Researcher: The starting design is a nanobody against an antitoxin VbhA domain-containing protein.

The target sequence is MYANHEYKSSGIFLDKDIDIVKTAYEAVVSGERDPALSRADVARYVLKMYDRGVVNPSKLQQLAALYFRTKLRVG

The nanobody sequence is EVKLVESGGGLVQPGGSLRLSCAASGSISNLEVLGWYRQTPGKQRDLVADIIIGLFTYYGDSVKGRFTISRDNTKNTVYLQMNSLKPEDTAVYYCYGENSSGGEYWGQGTQVTVSS

Predicted starting complex, target first:
């Protein structure tokens, strides 16, 4: 469950949620210079994982970085 | 259906500023990607800046720190604030939109000329 005690609907974020997702997004986009990287895909993935409960900033960033590094290698 | 119309281009001296506007006929909240490309004669269109899902911004290396993209849903408009303009920024600037299905929308372009 991505929300702790509240039933916040998808698409509605608190300021701290926005900071966490933006930080993870920037880390993936800035660290990956491959022109095949779709920034829209990174944005969607980070938001999706956050909604699924991956709300720790370091874990979200690491998960997203691994996923897109693996996705780019497989094609 | 979305139609994009740019305005705000013109002639400006080096070091000057311009603000480009892009008005949309439909709600810009239906567009997942909104941004600006630019093109010089004989070259492909280059991504200048975009904003994805209203949250995530990107700037090309040559404009980072000088240009700022923003949107105003109440005016159904996306903006590009261009500061510290250089002759190298001379180009036709195109407003760009993309919906969640990958459908692309382009404006007709507005000329920006940076010259003494």
């Amino acid at each position: 469950m991505y929300a702790n005690h509240e039933y916040k609907s998808s698409g509605i974020f608190l300021d701290k949620d926005i900071d966490i997702v933006k930080t993870a997004y920037e880390a993936v986009v800035s660290g990956e210079r491959d022109p095949a990287l779709s920034r829209a895909d990174v944005a969607r993935y980070v938001l999706k994982m956050y909604d699924r409960g991956v709300v720790n900033p370091s874990k979200l960033q690491q998960l997203a970085a691994l996923y897109f590094r693996t996705k780019l290698r497989v094609g | 259906e979305v139609k994009l119309v740019e305005s705000g281009g013109g002639l400006v001296q080096p070091g000057g500023s311009l603000r480009l506007s892009c008005a949309a006929s439909g709600s810009i909240s239906n567009l997942e990607v909104l941004g600006w490309y630019r093109q010089t004669p004989g070259k492909q269109r280059d991504l200048v800046a975009d904003i994805i899902i209203g949250l995530f911004t990107y700037y090309g290396d040559s404009v980072k720190g000088r240009f700022t993209i923003s949107r105003d849903n109440t005016k159904n408009t996306v903006y590009l604030q261009m500061n510290s303009l250089k002759p190298e920024d001379t180009a036709v600037y195109y407003c760009y939109g993309e919906n969640s299905s990958g459908g692309e929308y382009w404006g007709q372009g507005t000329q920006v000329t940076v010259s003494s």

Numbering runs sequentially along each chain, with no antibody scheme. How does the binder sit?

Modeller: Mostly on its CDR2 loop. Binder F56 lies against target V21, K22, Y25, A43 and L47. Around it, binder I53 touches target A43, R44 and L47, I52 touches R39 and A40, L55 meets K22, and Y58 meets R39. Binder D50 forms a salt bridge with target R39, as does E32 in CDR1 with target R44. All structures and binding effects here are computed predictions, not measurements.

Researcher: The first trial swaps F56L and Y58W. Does predicted binding rise, fall or hold?

Modeller: It falls. Leucine offers less surface to the helical patch around target Y25, while tryptophan adds bulk beside target R39. No reliable pose emerges, and either swap could be responsible.

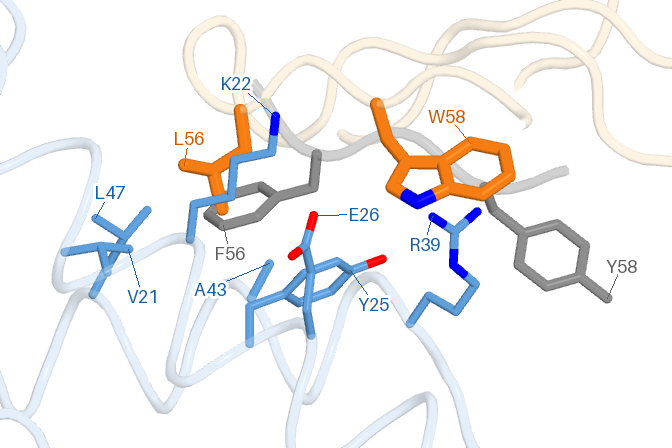
F56L and Y58W near target Y25, R39 and A43, with old side chains gray, new ones orange and target residues blue. The close-ups each come from a single predicted structure, whose polar contacts are dashed; the text counts only contacts that most of the models share.

Researcher: Do L55Y, F56W and Y58D together favour or disfavour binding?

Modeller: They disfavour it in the prediction. Larger rings replace the side chains touching target K22. Aspartate might seem a natural partner for target R39, but it gives up the tyrosine's packing. With no dependable pose, the cause stays open.

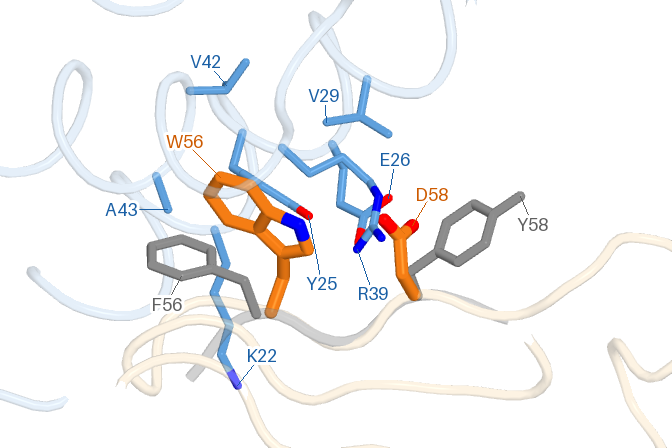
F56W and Y58D, laid onto the earlier pose, near target K22, Y25 and R39.

Researcher: True or false: a variant with E32G, L55K and F56M would outperform the current lead.

Modeller: False, it is predicted to underperform. Glycine cannot keep the salt bridge to target R44, lysine brings a positive charge near target K22, and flexible methionine replaces a flat ring. Any of these might explain why its placement is uncertain.

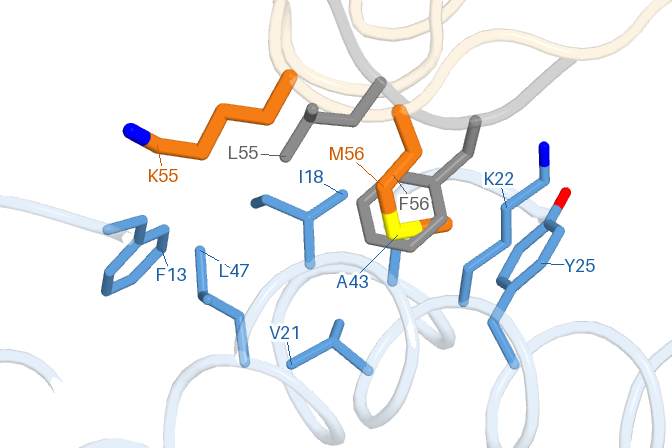
F56M and L55K near target V21, K22, Y25 and L47.

Researcher: Does F56Y alone damage binding?

Modeller: It does; predicted binding suffers, and the pose becomes unreliable. The only addition is a hydroxyl. Since the ring lies against target V21, A43 and L47, I infer that a polar tip is poorly accommodated there.

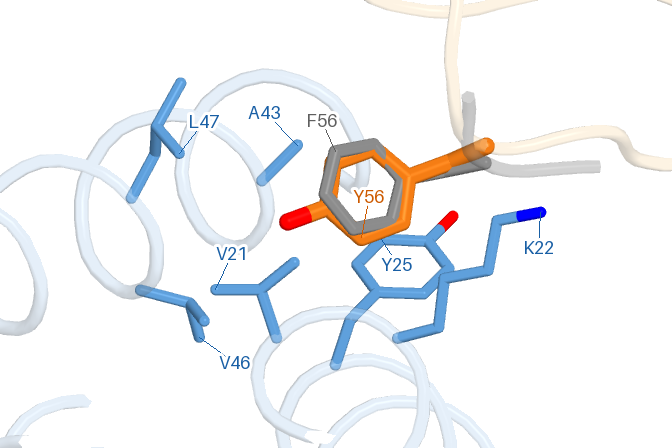
F56Y near target V21, Y25, A43 and L47.

Researcher: What is the verdict on I52V, F56W and Y58H: tighter, looser or the same?

Modeller: Looser, as modelled. Valine and histidine shrink the side chains touching target R39, while tryptophan enlarges the one against target Y25. There is no trustworthy structure to separate their effects.

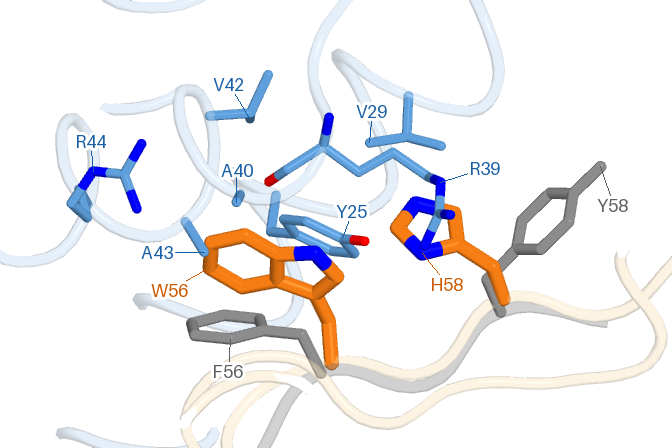
F56W and Y58H, laid onto the earlier pose, near target Y25, R39 and A43.

Researcher: Do I52V, I53F and F56I raise, lower or preserve binding?

Modeller: They lower predicted binding, and no convincing pose remains. Binder positions 53 and 56 both touch target A43 and L47, and the swaps exchange their side chains. All three residues stay hydrophobic, so shape presumably matters as well.

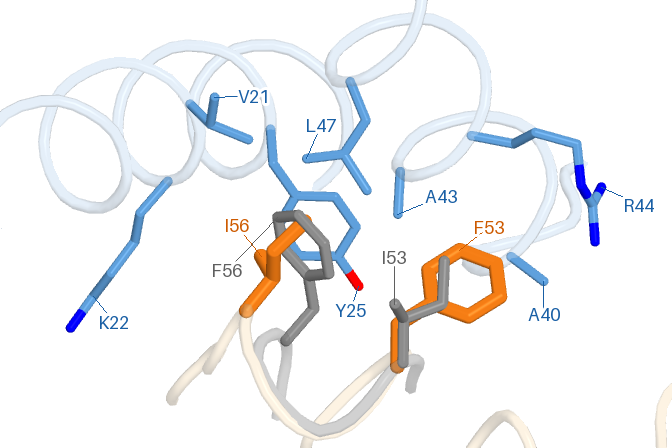
F56I and I53F near target Y25, A43, R44 and L47.

Researcher: Do I53L, Y58V and G102N work for or against binding?

Modeller: Strongly for it, in the prediction, and this becomes the current lead. The pose shifts. Binder L53 keeps target A43 and L47 but leaves R44. V58 only grazes target Y25 and E26, where the tyrosine lay against R39. Binder V33 now packs against target R39 and A40 in place of I52, binder E32 gains A40, and F56 loses A43. N102, in CDR3, makes no lasting contact, just like the glycine. The smaller residue at 58 may let the binder settle differently, but no swap can be credited alone.

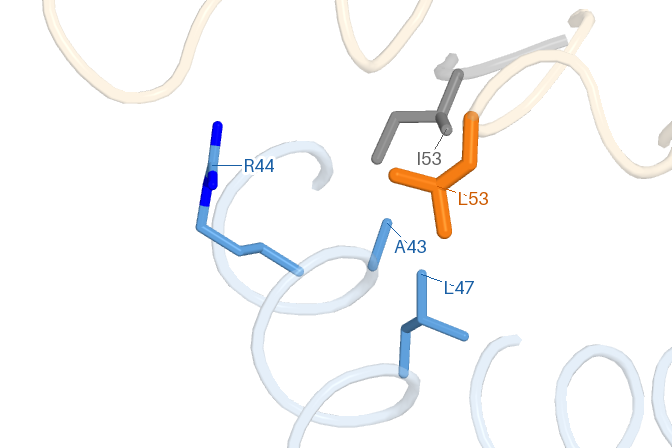
I53L near target A43, R44 and L47.

Researcher: True or false: adding D50E would beat the current lead.

Modeller: True, it is predicted to do better, and it is carried forward. Glutamate keeps the salt bridge to target R39 and also packs against and hydrogen-bonds to target Y25, probably thanks to its extra methylene. Elsewhere, binder framework L47 gains packing and a backbone hydrogen bond with target G31, and binder E104 pairs with target R33. Binder Y37 loses its packing on target R39, and Y96 loses both packing and a hydrogen bond there.

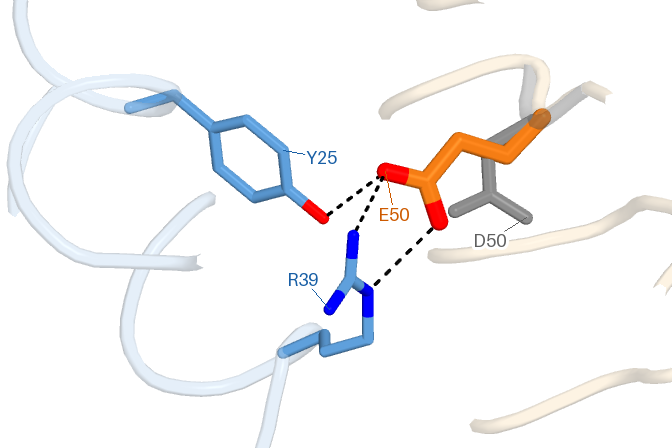
D50E, with the old binder laid onto the new pose, near target Y25 and R39.

Researcher: Do V33R, L55D and E104D harm binding?

Modeller: They do; predicted binding suffers badly, with no reliable pose. Arginine brings a positive charge toward target R39. Aspartate at 55 replaces a leucine now resting on the nonpolar target F13 and L47, and aspartate at 104 shortens the partner of target R33. Each is a plausible cost.

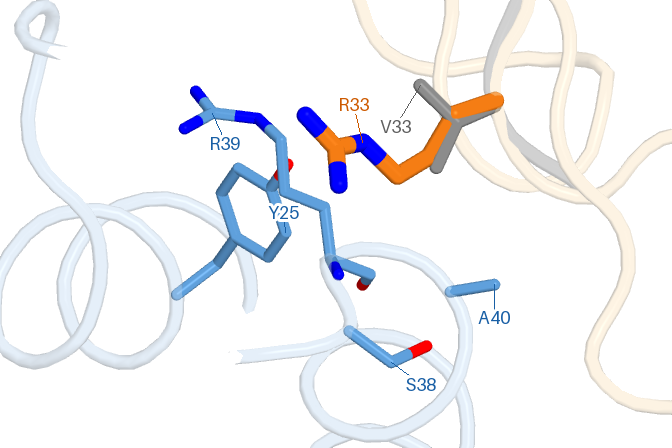
V33R, laid onto the earlier pose, near target Y25, R39 and A40.

Researcher: With V33I and I52V, is binding tighter, looser or the same?

Modeller: Tighter, by prediction, and both join the current lead. Binder I33 keeps target R39 and A40 and also reaches Y25, while V52 still touches Y25 as the isoleucine did. One side chain gains a carbon and the other loses one, which may improve their joint fit around that ring.

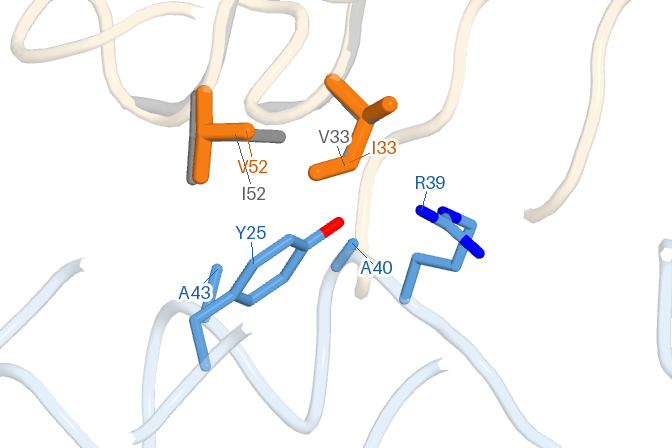
V33I and I52V near target Y25, R39 and A40.

Researcher: Where do L53F, F56K and S100T take binding: up, down or nowhere?

Modeller: Far down, in the prediction, and the placement is uncertain. Binder F56 now packs against target I18, V21, K22 and Y25, an unpromising setting for lysine's charge. Phenylalanine at 53 may crowd target A43 and L47, and threonine could disturb the hydrogen bond from binder S100 to target D41.

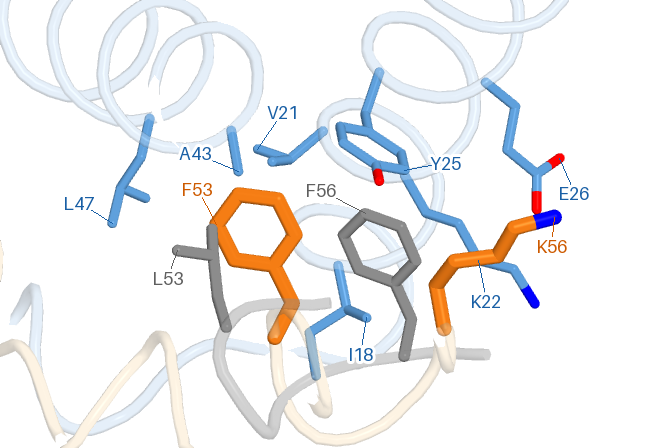
F56K and L53F near target I18, K22, Y25 and L47.

Researcher: Do I33F, F56V and T57N favour or disfavour binding?

Modeller: They heavily disfavour predicted binding, leaving no dependable pose. A ring at 33 may be too big between target Y25, R39 and A40, and valine may underfill the space at 56. Binder T57 hydrogen-bonds to target K22 through its backbone, which asparagine could in principle also do.

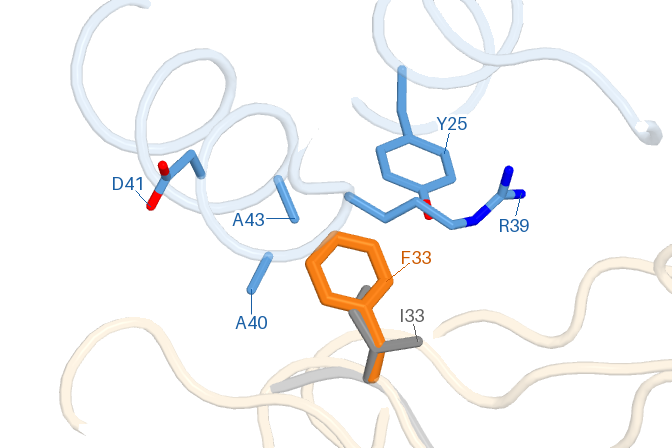
I33F, laid onto the earlier pose, near target Y25, R39 and A40.

Researcher: True or false: I33S, L55V and S100P would improve on the current lead.

Modeller: False, the variant is expected to do much worse, and its pose is unresolved. Serine removes most of the nonpolar surface at 33, valine has less reach toward target L47, and proline cannot donate a hydrogen bond to target D41. Their individual costs are unknown.

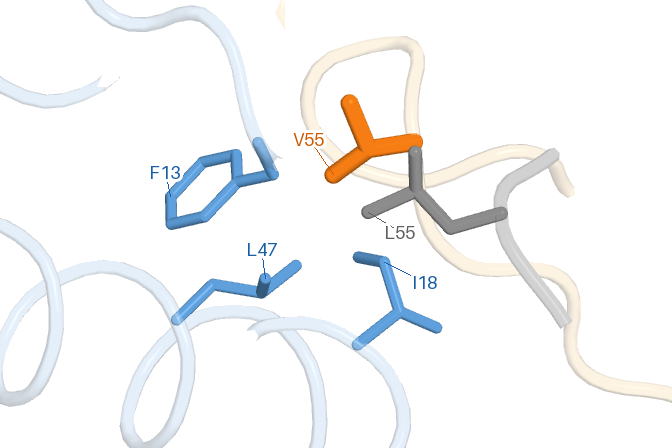
L55V near target F13, I18 and L47.

Researcher: Is F56Q by itself damaging to binding?

Modeller: It is; predicted binding suffers severely, and no credible pose survives. A flexible polar amide replaces the ring against target I18, V21, K22 and Y25. This isolated swap suggests that the interface depends on nonpolar packing there.

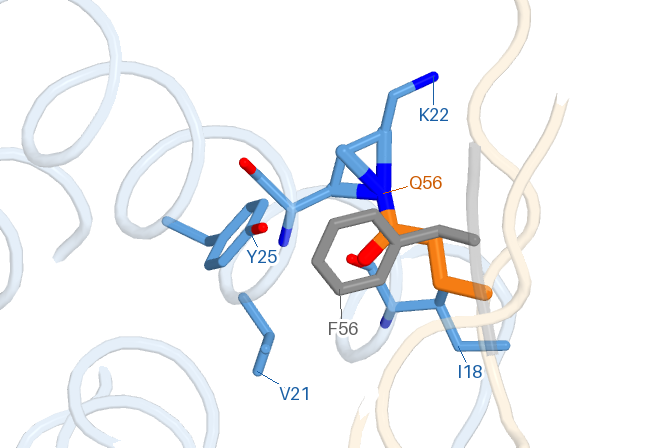
F56Q near target I18, V21, K22 and Y25.

Researcher: What is the verdict on E32N, L53N and F56W?

Modeller: Looser, as computed. Binder W56 keeps the phenylalanine's contacts and adds target A43 and L47, but N53 only brushes those residues. N32 loses the salt bridge to target R44 and scarcely reaches A40. Binder N102 gains a hydrogen bond to target S38, while binder I33 leaves Y25, and Y37 and S100 lose hydrogen bonds to target R39 and D41. The losses seem to outweigh the gains, though tryptophan's own effect is unclear.

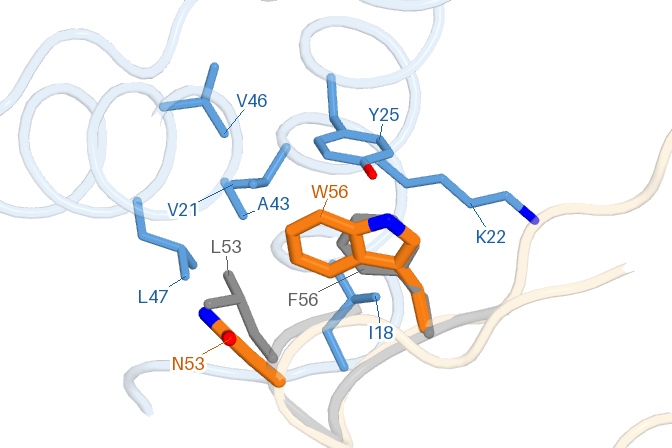
F56W and L53N near target Y25, A43 and L47.

Researcher: Do F56Y, V58F and E98Y raise, lower or preserve binding?

Modeller: They lower predicted binding sharply, and the binder adopts a different pose. Binder E98 in CDR3 had packed along target S38, R39 and A40, hydrogen-bonding to S38 and to the backbone of R39 and A40. Y98 instead meets target K48 and D51. Binder Y56 keeps only Y25 of its old partners and hydrogen-bonds to target E26, while F58 leaves E26 and spreads over Y25, R39, A40 and A43. Losing the glutamate's anchoring may matter, but that swap is not isolated.

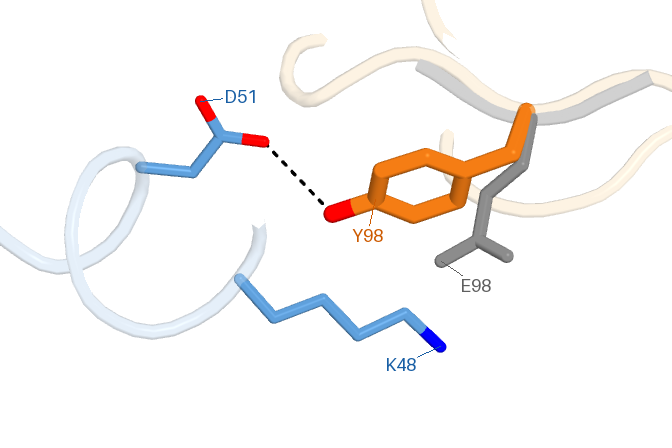
E98Y, with the old binder laid onto the new pose, near target K48 and D51.

Researcher: Which design comes out best overall?

Modeller: The one carrying V33I, D50E, I52V, I53L, Y58V and G102N. It is predicted to bind far better than the start, with a confidently modelled interface.

Its sequence is EVKLVESGGGLVQPGGSLRLSCAASGSISNLEILGWYRQTPGKQRDLVAEIVLGLFTVYGDSVKGRFTISRDNTKNTVYLQMNSLKPEDTAVYYCYGENSSNGEYWGQGTQVTVSS

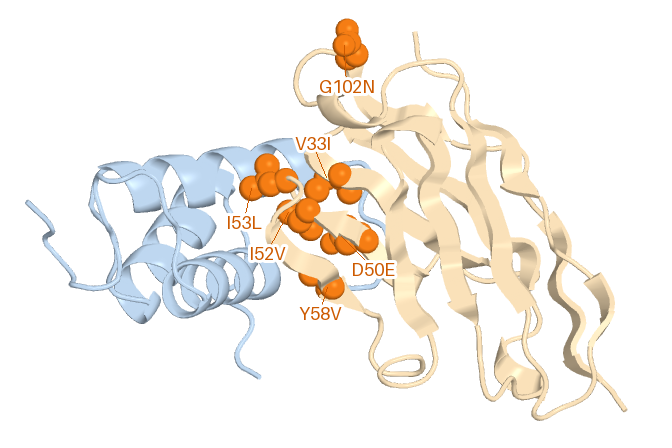
The whole final complex, with the target pale blue, the binder pale orange and side chains that differ from the start as orange spheres.

Researcher: What does this target want from a binder?

Modeller: The predictions favour phenylalanine at binder position 56, against target I18, V21, K22 and Y25. Tyrosine and glutamine each do worse alone, and no combination replacing it comes out ahead. Around it they favour modest aliphatic side chains: I33, V52 and V58 on target Y25, and L53 and L55 on target L47.

They also favour acids facing the target's arginines: binder E32 for R44, E104 for R33, and E50 for R39, where glutamate beats aspartate and also reaches Y25. Binder E98 and S100 hydrogen-bond along target S38 to D41, and the framework lies against the target's G31 to R33 loop.

Avoid polar or charged side chains in the hydrophobic cluster, extra rings at 33, 53 or 58, and loss of the acidic anchors. Apart from the single swaps at 56, those cautions rest on combined changes and are less certain.